# Mutational analysis of a minibinder against a PRC-barrel domain-containing protein

The target is a PRC-barrel domain-containing protein from Clostridium.

Target sequence: MFKSKDFIFMNVVSVDGKKIGFIKDLLIDFNKGKVIGFLISPYNFFQKNLSVLKEDIIYFNKDMVVKKVEKSTHLCLHSFISMDVIDICKNVLGMVEDITFTGNDFIIKGVIVSSGFITNLLRGKRIILINELILGEENILYIPNHDQYCFKSMPHNFFVQGKSNEKN

Starting binder sequence: STEEEKRALRDYFDLDNLERRLRNRIEFLEEMLADGEYDSKEEVEQAIAHARRILELVKELQQ

Co-folded model of the target and the binder:
Amino acid sequence: MFKSKDFIFMNVVSVDGKKIGFIKDLLIDFNKGKVIGFLISPYNFFQKNLSVLKEDIIYFNKDMVVKKVEKSTHLCLHSFISMDVIDICKNVLGMVEDITFTGNDFIIKGVIVSSGFITNLLRGKRIILINELILGEENILYIPNHDQYCFKSMPHNFFVQGKSNEKN
Amino acid sequence: STEEEKRALRDYFDLDNLERRLRNRIEFLEEMLADGEYDSKEEVEQAIAHARRILELVKELQQ
């Protein structure tokens, strides 16, 4: 399981050994919940930022080895950093700090939400499943996963497996 | 509650845009399920069910 911080400033090298630049940001498809690649700041001062797509990454460890880069533009993780996460009652849960994603397929599992330095020290940071989040223009809406709401209002110690939950 | 969820969806989103995005999310999750690209099948199935439930709320608001 990775965070963006595991990649930021990682050197990027082409398969022929050319030093291209370093990772500046992550390229995100928020609605699908995946990291599609990385934004690269080139070492050449006069070049614009480059991108590498996941399919063009050979491997990574201390450095990332890539077979090609491109000049395409994509939505960056930085665009979401500091966006407020709000619940359905209009409470602010915190701000986006980072994401967690898988190493195999770069599937985003969660969004790390920070409420402030003191709160984070006392209670820790919150990780919210990306599937409970909907990206808005200025904020992100949290709608928690519910089992069958109507059945959950029953005051039961029924720990029935939620076998028909998906329909309600 | 469902009514609170509907209010939030109506207040914060363009419903036509949101419907399209939810359908795309569901399609991608269904592809993950079909391709076997998951740590837990149940987690992906729950994510699909959750997205479909929200999509139903959006459709109700559009009527």

Every structure and binding outcome here is a prediction from a modeled interface, not a measurement.

## Round 1: L9A+R53K

The mutations L9A+R53K are made to the starting binder, and the predicted outcome is a large decline in binding. Originally, L9 in helix 1 rests against target I143, while R53 in helix 3 only grazes target I143 and P144. The variant cannot be placed reliably. Loss of leucine's hydrophobic bulk is a plausible cause, but neither mutation is tested alone. The starting design remains the current lead.

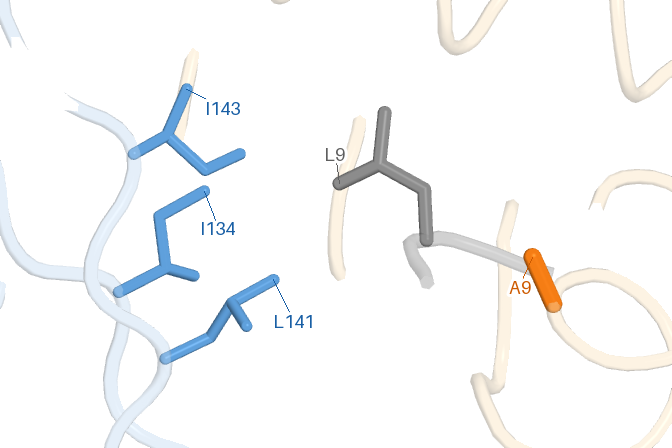
L9A laid onto the earlier pose, with the old side chain gray, the new one orange, and target I134, L141 and I143 blue. Dashes in these pictures mark polar contacts in a single prediction; a bond that most other predictions lack is treated as absent in the text.

## Round 2: Y12L+D39E

The Y12L+D39E variant is predicted to bind far more tightly than the current lead. In helix 1, L12 keeps the tyrosine's contact with target I86 and adds target L141. In a binder loop, D39's salt bridge to target K109 gives way to glancing contacts with target T102, N104 and K109. Leucine may fit the aliphatic patch better, although the separate contributions are unresolved. Both mutations are carried forward.

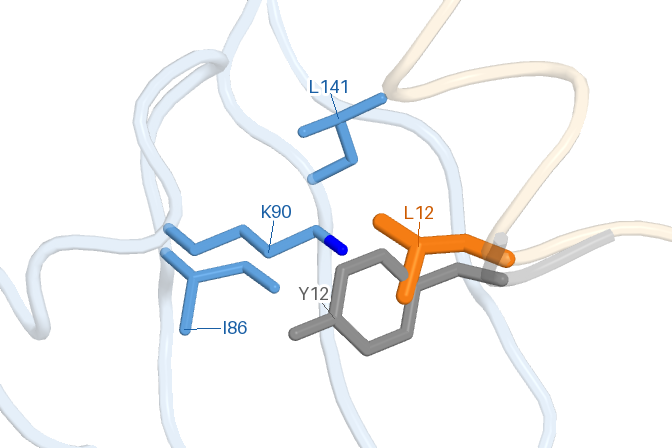
Y12L with target I86, K90 and L141.

## Round 3: D11F+R25D

D11F+R25D, when placed in the current lead, shifts predicted binding very unfavorably. D11 in helix 1 normally forms a salt bridge with target K90, and R25 in helix 2 hydrogen-bonds to the backbone of target N31 and L133. No dependable binding geometry emerges. Phenylalanine lacks a charge and aspartate cannot donate arginine's hydrogen bonds, so either could be responsible. Neither is kept.

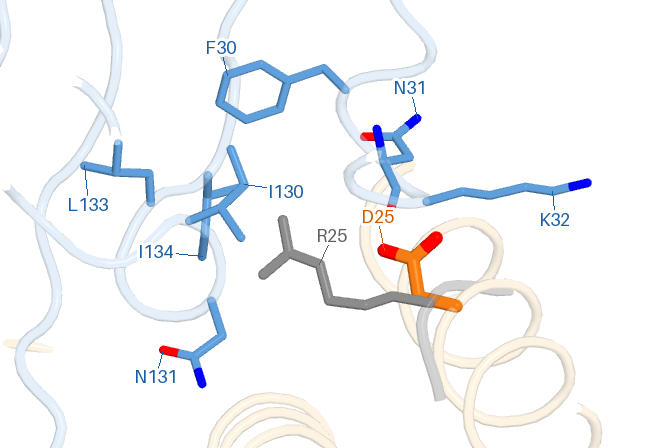
R25D with nearby target residues, including N31, N131 and L133.

## Round 4: N17G

The N17G mutation seems to do essentially nothing to predicted binding. Neither residue at this helix 2 position touches the target consistently, which probably explains the tolerance. Binder R21 gains packing against target N31 without evident benefit, and the current lead keeps N17.

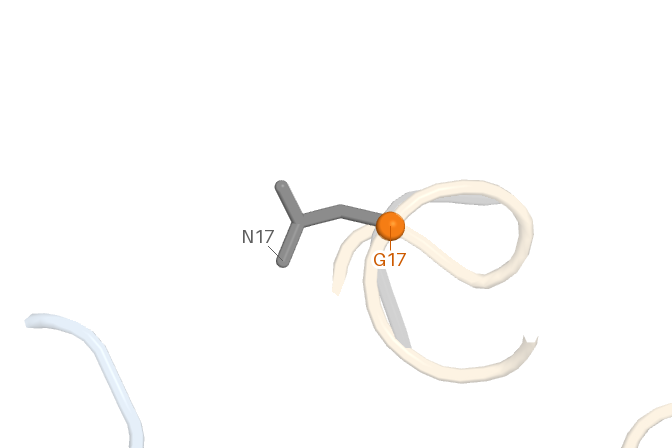
N17G, with no target residue close enough to be drawn.

## Round 5: H50F

When H50F is introduced, the modeled complex is much weaker. H50 in helix 3 lies against target I143 and N145, hydrogen-bonding to N145 and the I143 backbone. Phenylalanine contacts target N131, E132, I134 and I143 but cannot form those bonds. Binder L9 also loses target I143, while binder R21 and R25 lose hydrogen bonds to target N31 and L133, respectively. Nonpolar packing apparently cannot replace histidine's polar fit, and H50 stays.

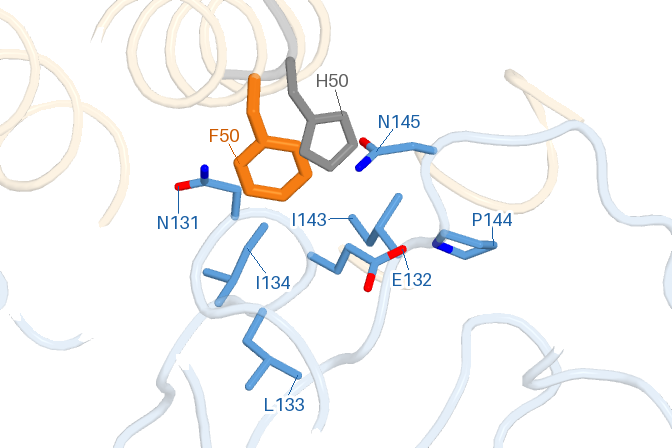
H50F among target residues including N131, E132, I134, I143 and N145.

## Round 6: H50Q

The H50Q variant is expected to bind far less tightly than the current lead. Glutamine preserves the hydrogen bond to the target I143 backbone and still touches target N145, but loses the N145 hydrogen bond and the packing against I143. Polarity alone thus seems insufficient, and the ring's shape may matter too. The mutation is discarded.

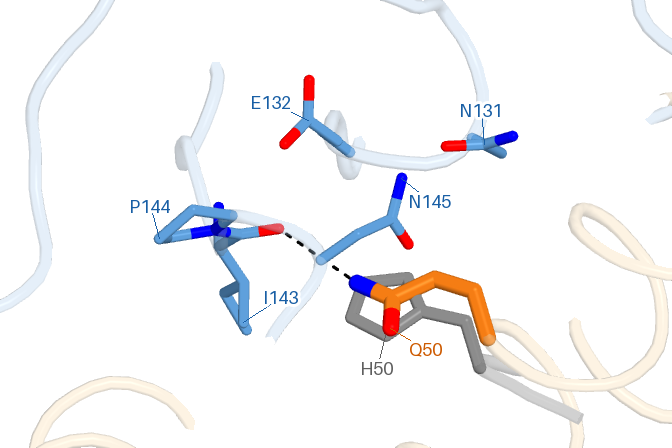
H50Q with target N131, E132, I143, P144 and N145.

## Round 7: E5D

The binder receives E5D, and the computed outcome is a steep decline in binding. E5 in helix 1 lies along target I88 and I143, despite the nearby like charge of target D147. The variant's position on the target is uncertain. Since the charge is conserved, the shorter side chain may fail to reach these isoleucines. E5 is retained.

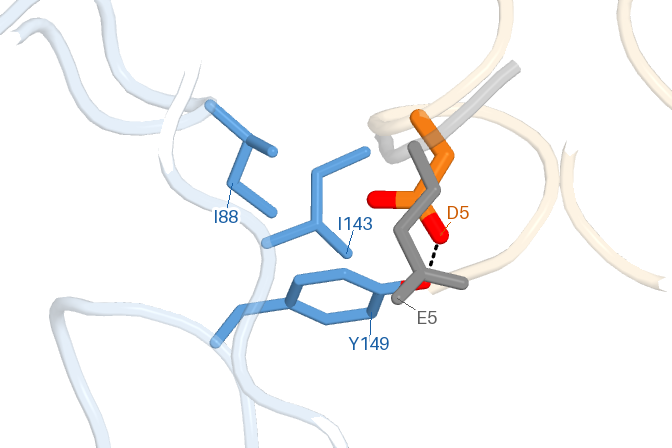
E5D with target I88, I143 and Y149.

## Round 8: R25H

The R25H variant is predicted to bind much less tightly than the current lead. It yields no trustworthy arrangement with the target. Histidine is shorter than arginine and mostly neutral, so it probably cannot span the backbone groups of target N31 and L133. The current lead keeps R25.

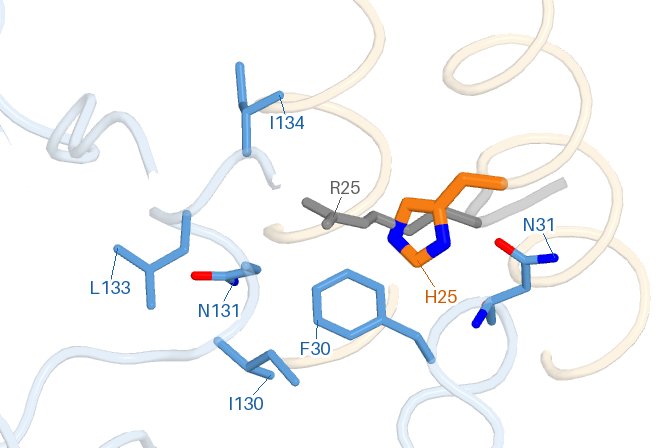
R25H with surrounding target residues, including F30, N31 and L133.

## Round 9: A8L+D11N

Placed in the current lead, A8L+D11N shifts modeled binding sharply for the worse. In helix 1, L8 retains alanine's contacts with target I88 and L141 and adds target K90, while N11 loses the salt bridge to that lysine. Binder E4, L9 and L12 lose contact with target I88, I143 and I86, respectively. Crowding, the missing charge pair, or both may unsettle the helix. The pair is dropped.

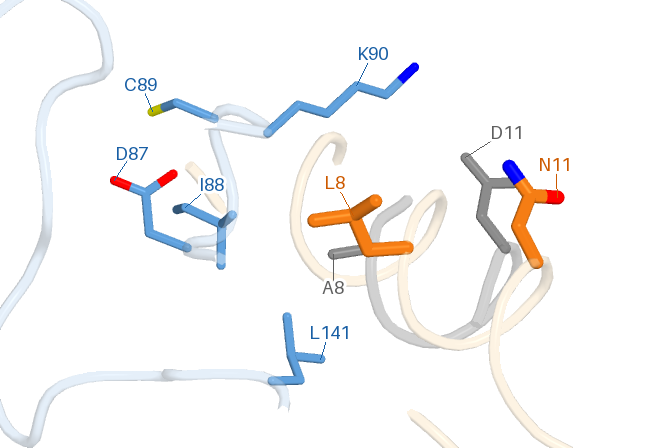
A8L+D11N with target D87, I88, C89, K90 and L141.

## Round 10: H50N

The H50N mutation seems to hurt predicted binding. Asparagine still touches target I143, but trades histidine's hydrogen bonds for one to the target P144 backbone. The binder shifts, rearranging helix 1 contacts: binder E4 and A8, for example, leave target I88 as binder L9 meets it. The penalty is milder than for phenylalanine or glutamine, yet again suggests a specific fit for H50, which is retained.

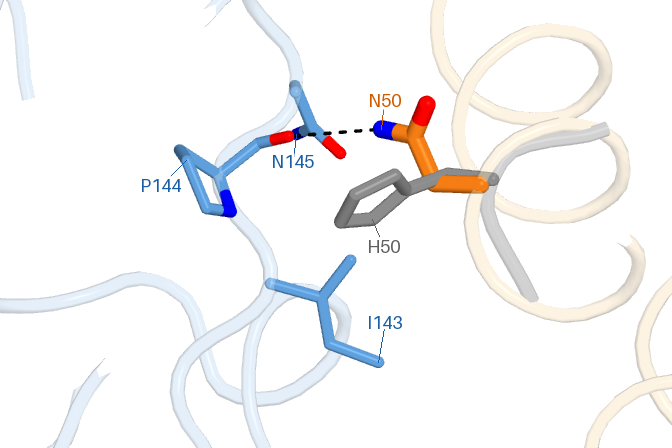
H50N, with the old binder laid onto the new pose beside target I143, P144 and N145.

## Round 11: E39K+I54N

When E39K+I54N is introduced, the predicted complex is far weaker. In the current lead, loop residue E39 only brushes target T102, N104 and K109, whereas I54 in helix 3 sits against target I134 and I143. The variant has no well-defined placement. Asparagine may suit that hydrophobic patch poorly, and lysine may repel target K109, but the effects cannot be separated. Neither mutation advances.

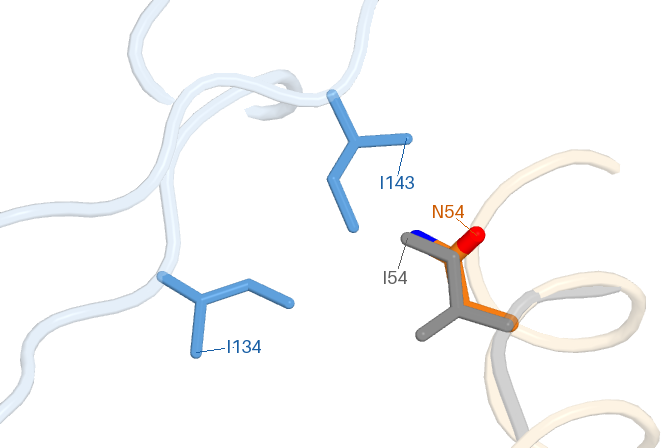
I54N laid onto the earlier pose, with target I134 and I143.

## Round 12: R25H+H50Q

By prediction, the R25H+H50Q variant should bind far less tightly than the current lead. Its orientation is too uncertain to assign contacts. Both original residues hydrogen-bond to the target backbone, and each mutation is unfavorable alone, with no sign here of mutual compensation. The current lead is unchanged.

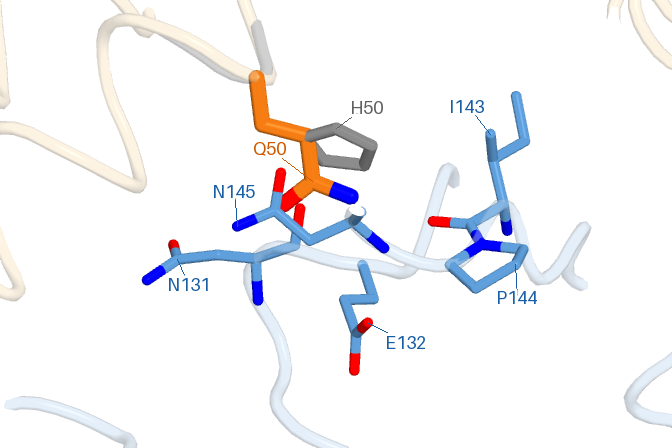
H50Q laid onto the earlier pose, near target residues including I143, P144 and N145.

## Round 13: E37I

The mutation E37I is made, and the predicted outcome is an improvement in binding. E37, in a binder loop, holds a negative charge close to target D105, whereas isoleucine settles against that aspartate. Relief of repulsion, perhaps aided by the new packing, is the likely explanation. This variant becomes the current lead.

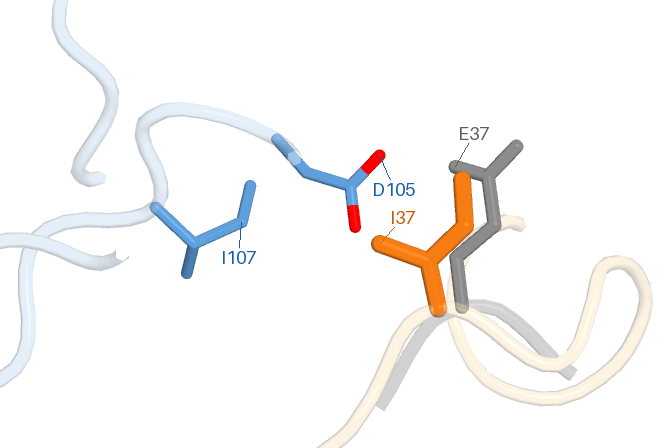
E37I with target D105 and I107.

## Round 14: A8V

The A8V variant is computed to bind about as tightly as the current lead. Valine keeps the contacts with target I88 and L141 and reaches target K90, but binder L12 loses target I86. The gain and loss may cancel, and A8 is kept.

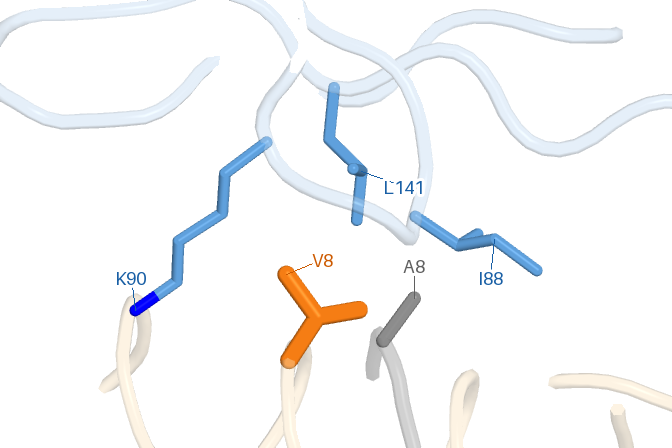
A8V with target I88, K90 and L141.

## Round 15: L9K

L9K, when placed in the current lead, causes a large unfavorable shift in predicted binding. The variant cannot be positioned with confidence, but lysine would bring a charge to where leucine meets target I143. Together with round 1, this suggests that position 9 needs a substantial hydrophobic side chain. L9 stays.

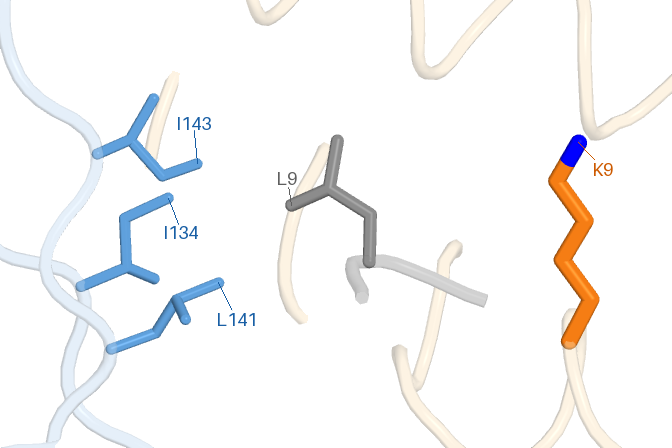
L9K laid onto the earlier pose, with target I134, L141 and I143.

## Round 16: E4S+A47E

The E4S+A47E pair seems to hurt modeled binding. In helix 1, S4 still touches target I88 but lacks glutamate's packing against target C150 and its hydrogen bond to that residue's backbone. In helix 3, E47 contacts target N131 as alanine does. Binder H50 loses contact with target E132, while binder R21 gains packing against target N31. Either the shorter reach at position 4 or the added bulk and charge at 47 could be responsible. Neither is adopted.

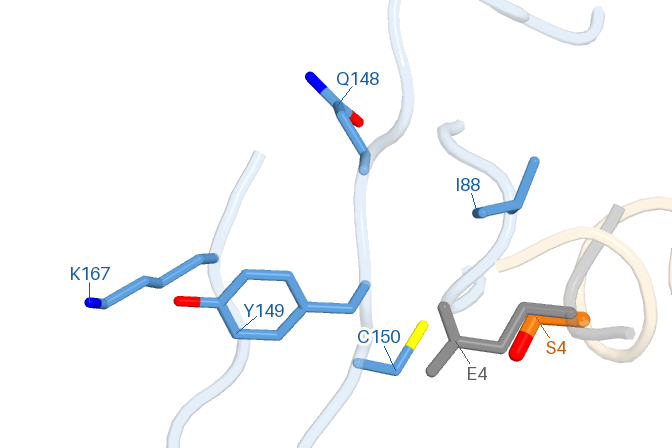
E4S with nearby target residues, including I88, Y149 and C150.

## Final design and target preferences

The best design overall carries Y12L+E37I+D39E. It has a confidently modeled interface and is predicted to bind far more tightly than the starting binder.

Final sequence: STEEEKRALRDLFDLDNLERRLRNRIEFLEEMLADGIYESKEEVEQAIAHARRILELVKELQQ

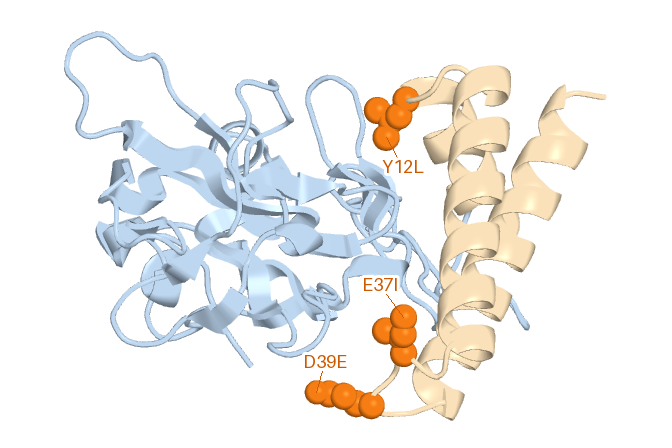
The final complex, with the target pale blue, the binder pale orange and the Y12L, E37I and D39E side chains as orange spheres.

The predictions favor nonpolar coverage of target I86, I88, I134, L141 and I143 by binder A8, L9, L12, F13 and I54, together with glutamate's length at position 5. Position 8 accepts alanine or valine. They also favor precise hydrogen bonding by binder R25 to the target N31 and L133 backbone, and by binder H50 to target I143 and N145. Near target D105, isoleucine is preferred to glutamate at binder position 37.

Binder D11 and E43 form salt bridges with target K90 and K109, respectively. Binder R21 hydrogen-bonds to target N31 and L135, and binder F28 and M32 cover target I107. These roles, like those of binder F13 and I54, rest on modeled contacts without isolated tests.

The predictions disfavor shortening binder E5, placing lysine at position 9, and every tested replacement of binder R25 or H50, even chemically similar ones.